# Designing a nanobody against a PepSY-like protein

A single tryptophan occurs in this target, a beta-lactamase-inhibitor-like PepSY-like domain-containing protein. It sits in a loop at the site examined here, which also takes in a proline, a bit of helix and a stretch of beta strand. All the structures and binding effects described below were computed, and none was measured.

The target sequence: MKKIILSAAFLAFAGMTAVNASEVKSPVAITVKQDSTTKTPVELKDLPEAVKTTLQSEPVKAWTPTAASLVTNADKTQYYEIEVKKDAETAAIKIGVDGKIIQ

The starting nanobody: QVQLQESGGGLVQAGGSLRLSCAASRSDYIILQTNWYRQPPGMQRELVATITSSGSTNYADSVKGRFTISRDRARNTVYLQMNSLKPEDTGVYYCNAFVKLRGQRGLGYYWGQGTQVTVSS

Backbone model:
């Protein structure tokens, strides 16, 4: 048994002077934040060994890391986003804390 | 969304040949490295062949000399030519490719849906 309470409620507060009998209950507007993902810069030398191993392995080793960030999702799961370059091309690759490349 | 599509599977008698193909669903995806895996009935998925971005190839011992992986860059397609097929080659064959999205920063692995290969005696 699973119920989903979808409350797309919004509340407009009317600035009312001396109103006490008008109690049509306006629902409170709830603004749900769409994204609470954070990114924190990380030095390349401080990356986990599993991530460093992946960066030194095919197929990623053809790309040169230039920057890294630790990404923390809203559900607190984490991964590393590694900026890389090869010749004139730049890219970003997501690597889990366990060194697995994720999509 | 990147989708890889395998094709070329089917039923073949032992000693026969099949050619599998793996292609990206869109032309703005560049396939850089491709692995072919297979999953025999009731067994774990195993690596069969790899072609790297530079064109180097590697094969599982069980298929060396019988299978050849190759790439057509113009068609953005990777092939697995399977010759001298044996019943033990039966399984679902998956391509797994490292892909760069043209004009985007994304770089990573993608999987196909699999194609069945059945080798009868």
């Amino acid at each position: 048994m699973k119920k989903i309470i979808l409350s797309a409620a919004f509340l407009a507060f009317a600035g009312m002077t001396a109103v006490n009998a008008s109690e049509v209950k306006s629902p409170v507007a709830i603004t749900v934040k769409q994204d609470s993902t954070t990114k924190t810069p990380v030095e390349l030398k401080d990356l986990p060994e599993a991530v460093k191993t992946t960066l030194q392995s095919e197929p990623v080793k053809a790309w040169t890391p230039t920057a890294a960030s630790l990404v923390t999702n809203a559900d607190k799961t984490q991964y590393y986003e590694i900026e890389v370059k090869k010749d004139a091309e730049t890219a970003a690759i997501k690597i889990g804390v366990d060194g697995k490349i994720i999509q | 969304q990147v989708q890889l599509q395998e094709s070329g599977g089917g039923l073949v008698q032992a000693g026969g040949s099949l050619r599998l193909s793996c292609a990206a669903s869109r032309s703005d995806y560049i396939i850089l490295q491709t692995n072919w895996y297979r999953q025999p009935p009731g067994m774990q998925r195993e690596l069969v062949a790899t072609i790297t971005s530079s064109g180097s190839t590697n094969y599982a011992d069980s298929v060396k000399g019988r299978f050849t992986i190759s790439r057509d860059r113009a068609r953005n397609t990777v092939y697995l030519q399977m010759n001298s097929l044996k019943p033990e080659d039966t399984g679902v064959y998956y391509c797994n490719a490292f892909v760069k999205l043209r004009g985007q920063r994304g770089l990573g692995y993608y999987w196909g849906q699999g194609t069945q290969v059945t080798v009868s005696s």

In the starting model, the nanobody relied mostly on its third binding loop, CDR3. Its Lys100 and Leu107 lay against target Trp63 and Ala91, while its Arg105 and Leu107 formed backbone-to-backbone hydrogen bonds with target Ala92. Residues are numbered sequentially along each chain, not by an antibody scheme. Each candidate was made from the best design so far, called the parent, and compared with it.

Candidate 1. Changing Tyr109 to Phe in CDR3 gave a poorer predicted binder. The tyrosine had rested against target Pro59 and Ile101, both in loops, and the variant could not be placed reliably on the target. Phenylalanine keeps the ring and lacks only the hydroxyl, so those packing contacts alone did not explain the loss.

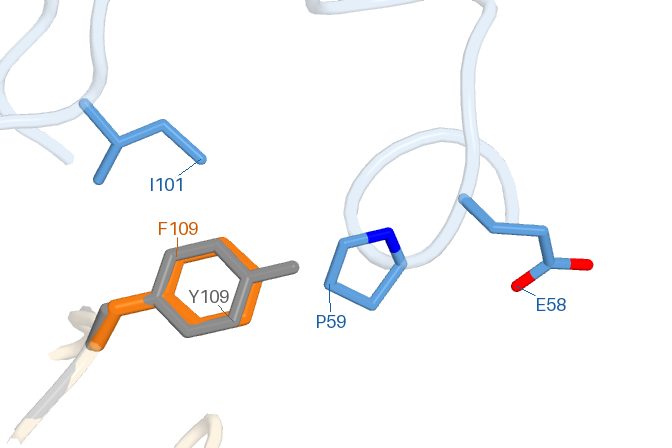
Tyr109 to Phe, laid onto the parent's pose near target Glu58, Pro59 and Ile101, with the old side chain gray, the new one orange and target residues blue. Here and below, any dashes link polar atoms that lie close in one sampled model; the description keeps to bonds found in a majority of the models.

Candidate 2. With Leu107 to Val in CDR3, the nanobody was a poorer predicted binder. Leucine had touched target Trp63 and Ala91 while its backbone bonded to Ala92, and with valine no dependable pose emerged. Valine is shorter and branches closer to the backbone, so it may have been unable to fill the same space.

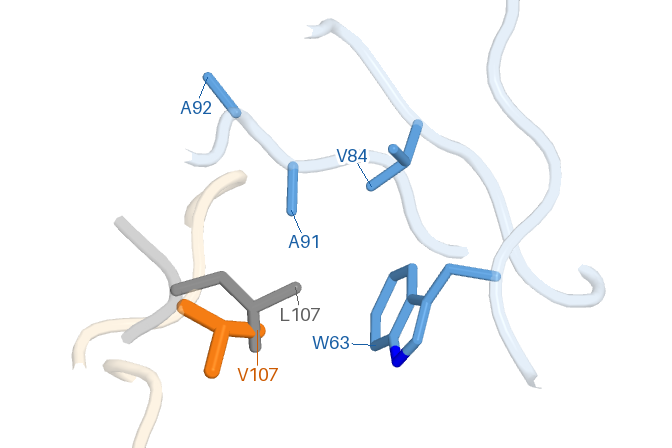
Leu107 to Val, laid onto the parent's pose, with target Trp63, Val84, Ala91 and Ala92.

Candidate 3. A poorer predicted binder came from Arg105 to Trp, also in CDR3. Arginine had both packed against target Ala92 and paired with its backbone, whereas the variant's position was uncertain. Tryptophan can make the same backbone bond in principle, which points to its rigid bulk or the lost positive charge as possible causes.

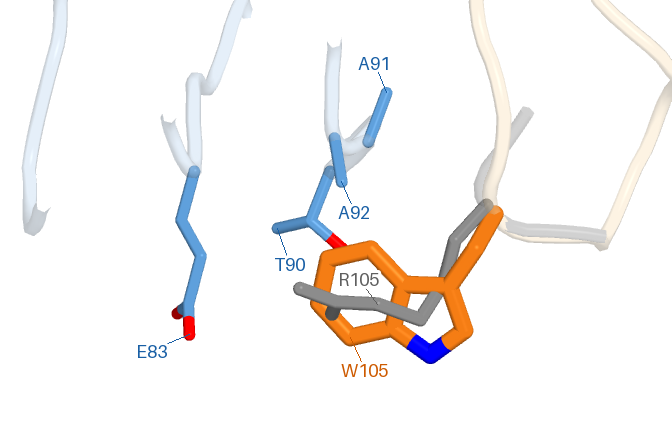
Arg105 to Trp beside target Glu83, Thr90, Ala91 and Ala92.

Candidate 4. The CDR3 substitution Lys100 to Val produced a much poorer predicted binder. Lysine had lain against target Trp63 and Ala91, and without it the model found no convincing arrangement. Although lysine is known for its charge, its long carbon chain is also a packing surface, one that valine was probably too short to replace.

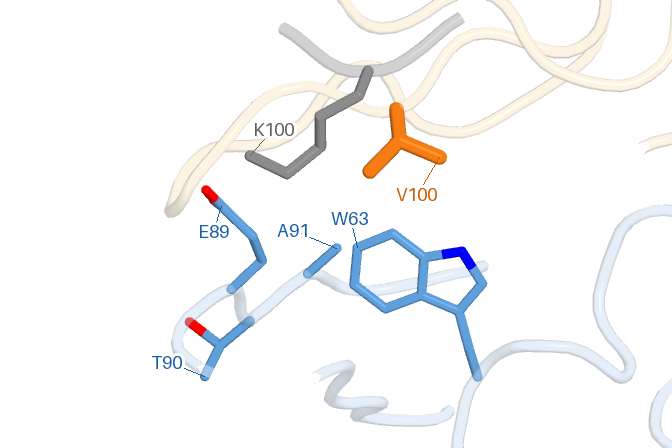
Lys100 to Val with target Trp63, Glu89, Thr90 and Ala91.

Candidate 5. Tyr109 to Asp made the nanobody a poorer predicted binder. The ring's contacts with target Pro59 and Ile101 gave way to an unresolved pose. A small, charged carboxylate is likely a poor partner for these two nonpolar residues.

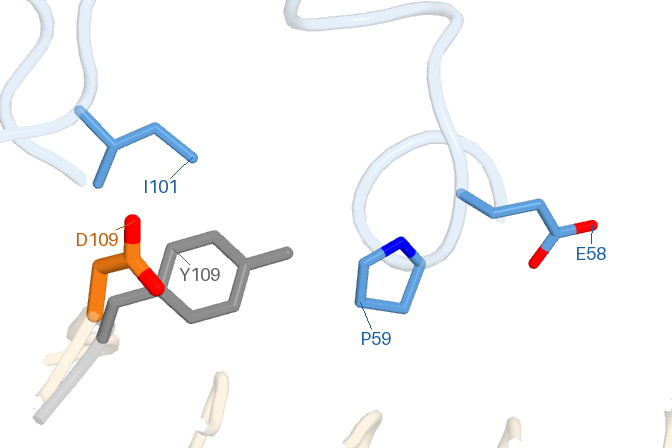
Tyr109 to Asp near target Glu58, Pro59 and Ile101.

Candidate 6. At the same position, Tyr109 to Ser yielded a poorer predicted binder. Again there was no trustworthy pose to inspect. Serine offers a hydroxyl without a ring, and presumably lacked the surface to cover target Pro59 and Ile101. Taken with the phenylalanine result, this suggested that neither feature of tyrosine was enough alone.

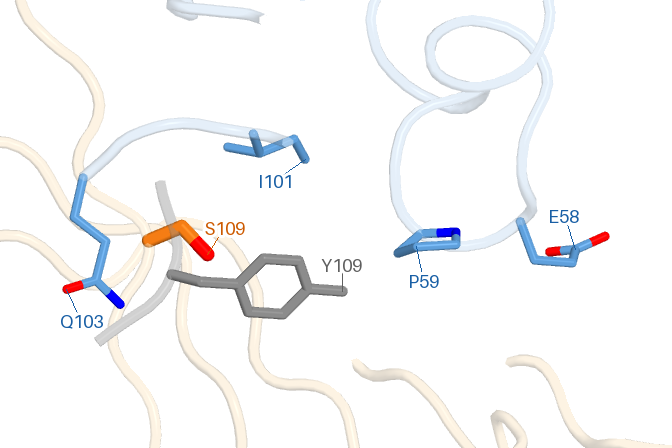
Tyr109 to Ser near target Glu58, Pro59, Ile101 and Gln103.

Candidate 7. In the first binding loop, CDR1, Ile30 to Arg gave a better predicted binder. Isoleucine had made no consistent contact with the target, but arginine formed a salt bridge with Glu89 on a target strand. The long, positive side chain apparently added an interaction at a position that had none to lose. This candidate became the parent.

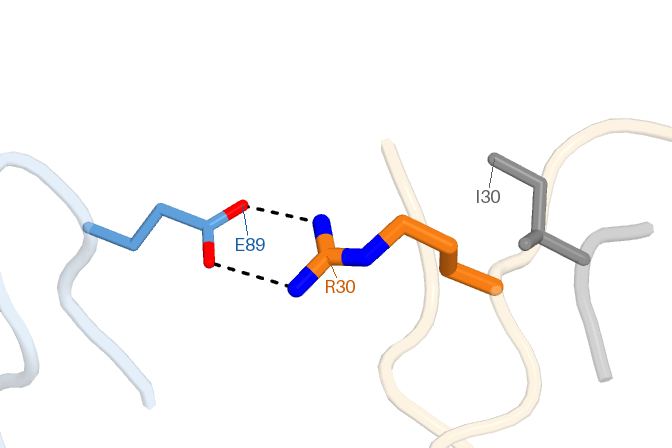
Ile30 to Arg with target Glu89, the old binder laid onto the new pose.

Candidate 8. Two substitutions came together, Asp28 to Asn in CDR1 and Gln104 to Thr in CDR3, and the result was a better predicted binder. Neither position touched the target steadily before or after. The contacts therefore did not explain the gain, and neither substitution could be credited alone. Both were carried forward with Arg30 in the new parent.

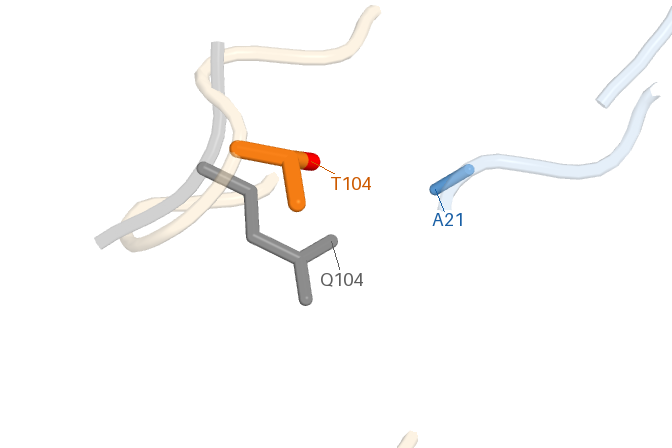
Gln104 to Thr with target Ala21, the old binder laid onto the new pose.

Candidate 9. Switching Tyr109 to Glu left a poorer predicted binder. In this parent, tyrosine touched target Ile101 and used its backbone to hydrogen-bond with target Gln103. Glutamate kept the first contact and lost the second. Nanobody Lys100 gained a salt bridge with target Glu89, but that evidently did not make up for replacing the tyrosine.

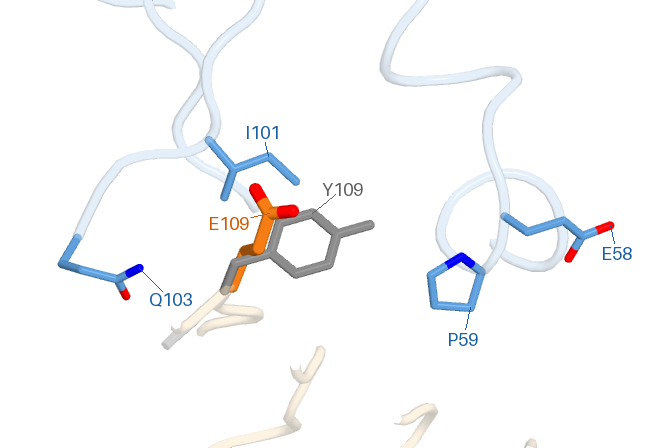
Tyr109 to Glu with target Glu58, Pro59, Ile101 and Gln103.

Candidate 10. The variant carrying Phe98 to Tyr in CDR3 was a far poorer predicted binder. Phenylalanine had nestled against target Pro59 and Val60. Tyrosine instead hydrogen-bonded to the Pro59 backbone and touched Pro59 and Trp63, and the nanobody shifted. New contacts appeared elsewhere, but its Gln33 lost its packing with target Pro59, and its Lys100 came away from target Trp63 and Ala91. Accommodating one hydroxyl seems to have cost more in packing than the new bonds returned.

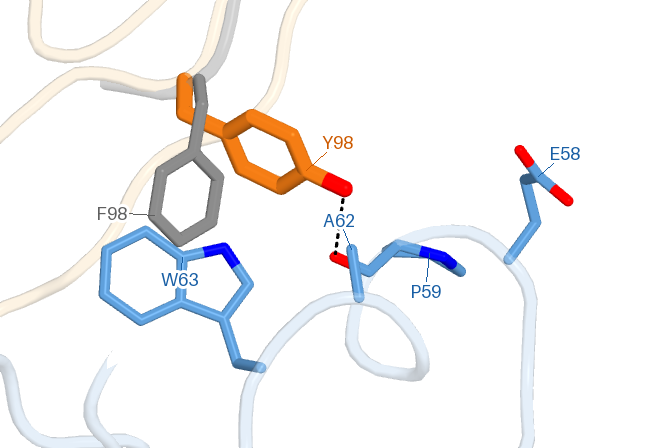
Phe98 to Tyr with target Glu58, Pro59, Ala62 and Trp63, the old binder laid onto the new pose.

Candidate 11. Leu107 to Gln resulted in a much poorer predicted binder. Where leucine had met target Trp63, Ala91 and the Ala92 backbone, the variant had no reliable placement. Glutamine has ample length, so the likelier problem was putting a polar amide against a nonpolar patch.

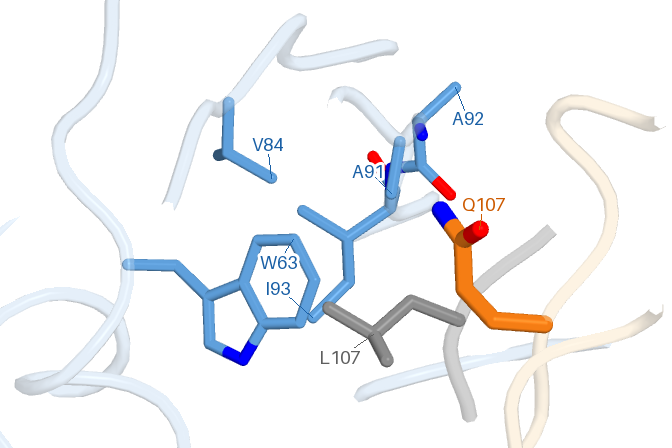
Leu107 to Gln, laid onto the parent's pose, with target Trp63, Val84, Ala91, Ala92 and Ile93.

Candidate 12. Combining Phe98 to Asn with Leu107 to Phe made a far poorer predicted binder. Between them, the original residues had covered target Pro59, Val60, Trp63 and Ala91, and the new pair supported no clear pose. Lost nonpolar surface at position 98, crowding at 107, or both could have been responsible.

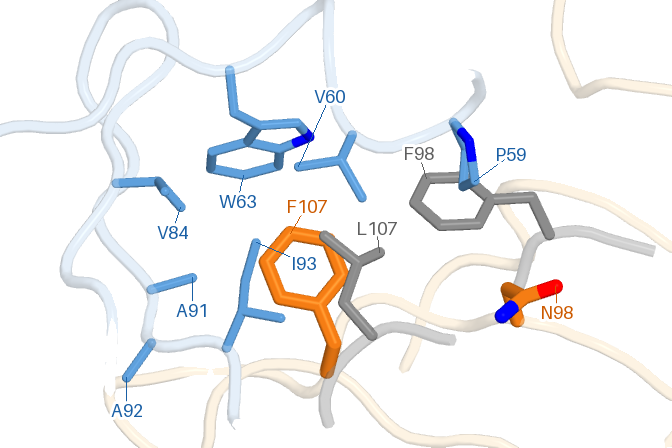
Phe98 to Asn and Leu107 to Phe among target residues including Pro59, Val60, Trp63 and Ala91.

Candidate 13. Changing Leu107 to Thr produced a poorer predicted binder. Threonine made a hydrogen bond to the backbone of target Ala92 but gave up leucine's packing with Trp63 and Ala91. The nanobody moved, its Gln33 trading packing for hydrogen bonds, while its Phe98 left target Val60 and its Lys100 left target Trp63. Leucine's side chain may thus have helped hold the wider interface in place.

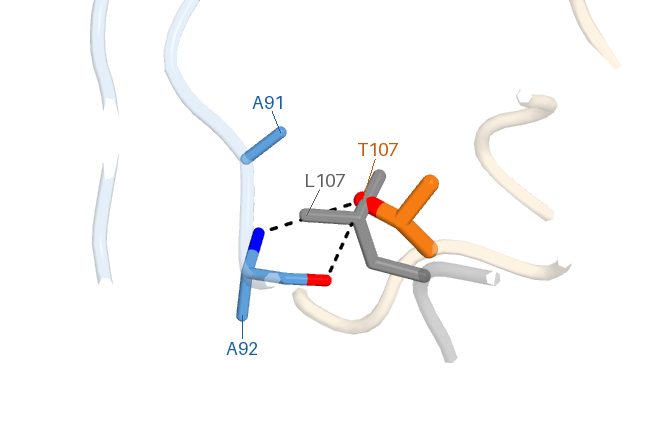
Leu107 to Thr with target Ala91 and Ala92, the old binder laid onto the new pose.

Candidate 14. Gln33 to Leu in CDR1, paired with Leu107 to Tyr, gave a much poorer predicted binder. Glutamine had touched target Pro59, and leucine target Trp63 and Ala91, but the variant could not be positioned with any certainty. Tyrosine may have been too large for leucine's place, although its effect could not be separated from the change at position 33.

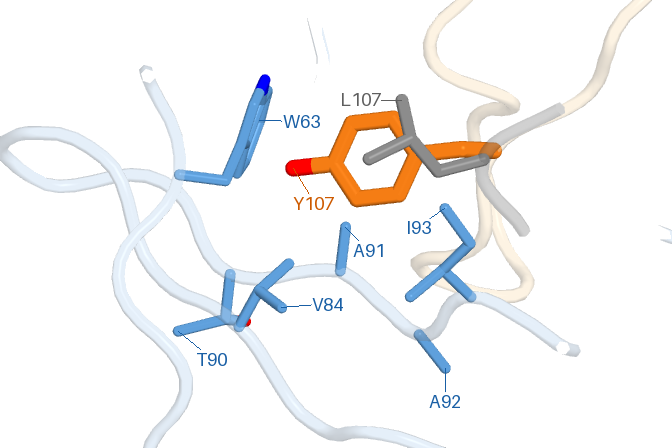
Leu107 to Tyr, laid onto the parent's pose, with target residues including Trp63, Ala91, Ala92 and Ile93.

Candidate 15. With Tyr109 to Gly, the design was a far poorer predicted binder. The contacts with target Ile101 and Gln103 disappeared, and glycine made no lasting ones. The nanobody settled differently, gaining hydrogen bonds through Gln33 but losing Lys100's packing with target Trp63 and Ala91. Removing the side chain probably took away an anchor and loosened the loop.

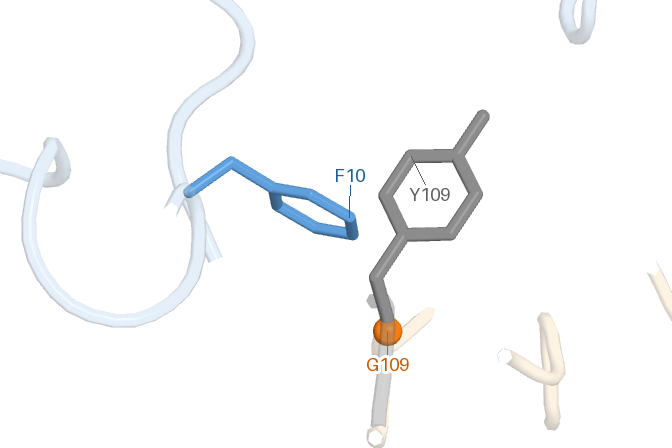
Tyr109 to Gly with target Phe10, the old binder laid onto the new pose.

Candidate 16. The CDR3 substitution Gly106 to Leu produced a much better predicted binder. Glycine had only grazed target Ala92, whereas leucine packed against both Ala92 and Lys94 along the strand. Nanobody Lys100 lost its contact with target Trp63 but gained a salt bridge with Glu89 and a hydrogen bond to the Thr90 backbone. Leucine plausibly filled unused space and steadied the segment that pairs with the strand. This candidate became the parent.

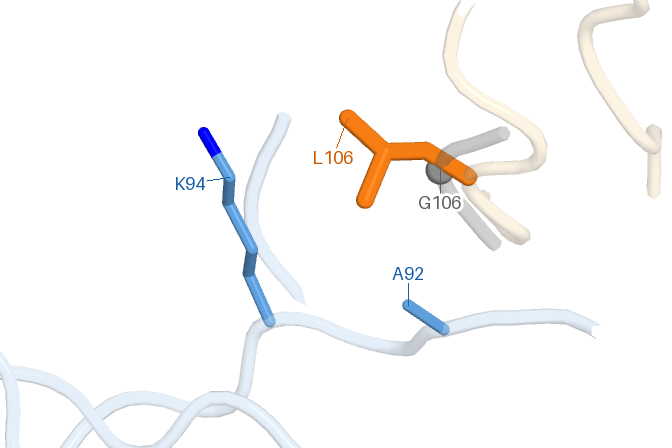
Gly106 to Leu with target Ala92 and Lys94.

Candidate 17. Tyr109 to Asp, now made in the Leu106 parent, gave a poorer predicted binder. Aspartate retained the contact with target Ile101 and the backbone hydrogen bond to Gln103, but no longer reached Pro59. This fitted the idea that tyrosine's size helped it span two target loops.

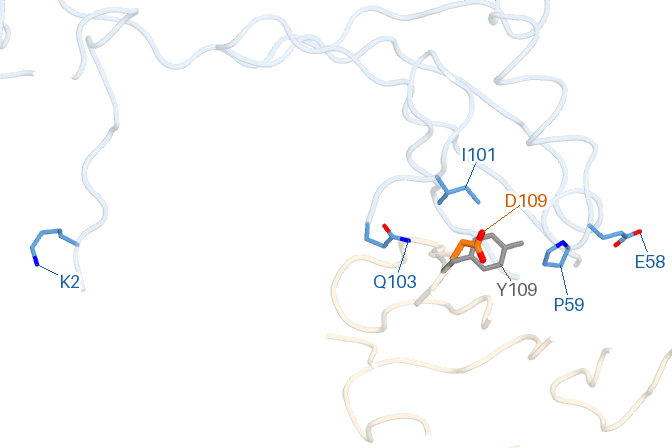
Tyr109 to Asp with target Lys2, Glu58, Pro59, Ile101 and Gln103.

The best design overall was candidate 16, a far better predicted binder than the starting nanobody, with a confidently modelled interface. It carried Asp28 to Asn, Ile30 to Arg, Gln104 to Thr and Gly106 to Leu.

The final sequence: QVQLQESGGGLVQAGGSLRLSCAASRSNYRILQTNWYRQPPGMQRELVATITSSGSTNYADSVKGRFTISRDRARNTVYLQMNSLKPEDTGVYYCNAFVKLRGTRLLGYYWGQGTQVTVSS

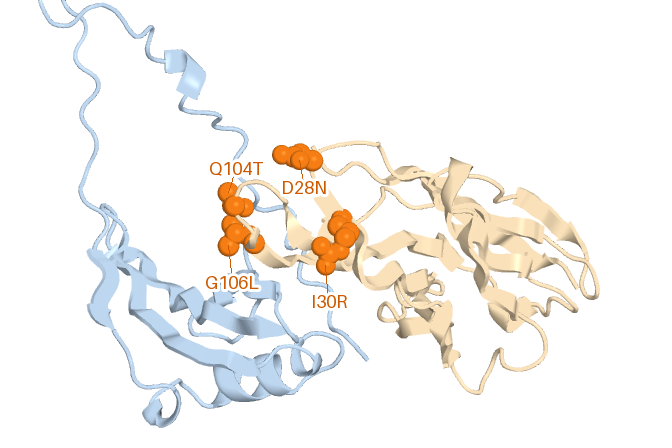
The whole final complex, with the target pale blue, the binder pale orange and the side chains that differ from the start as orange spheres.

For this target, the predictions favored a CDR3 that hydrogen-bonds to the strand backbone at Ala92 and covers the nonpolar surface around it. On the binder, that meant leucine at 107, against target Trp63, Ala91 and Ile93, and leucine at 106, against target Ala92 and Lys94. Aromatic residues served the neighbouring surface: binder Phe98 met target Pro59 and Val60, and binder Tyr109 spanned target Pro59 and Ile101.

The models also favored long, positive side chains facing the target's acidic strand residues. In the final design, binder Arg30 and Lys100 formed salt bridges with target Glu89, and binder Arg105 formed one with target Glu83.

The predictions argued against shorter or polar residues at binder position 107, an added hydroxyl at 98, valine at 100, tryptophan at 105 and every tested replacement for Tyr109. Aromatic residues at 107 also fared badly, though they were only tried alongside other substitutions. Predicted binding improved when the established contact residues were kept and changes fell at positions that had made little or no contact.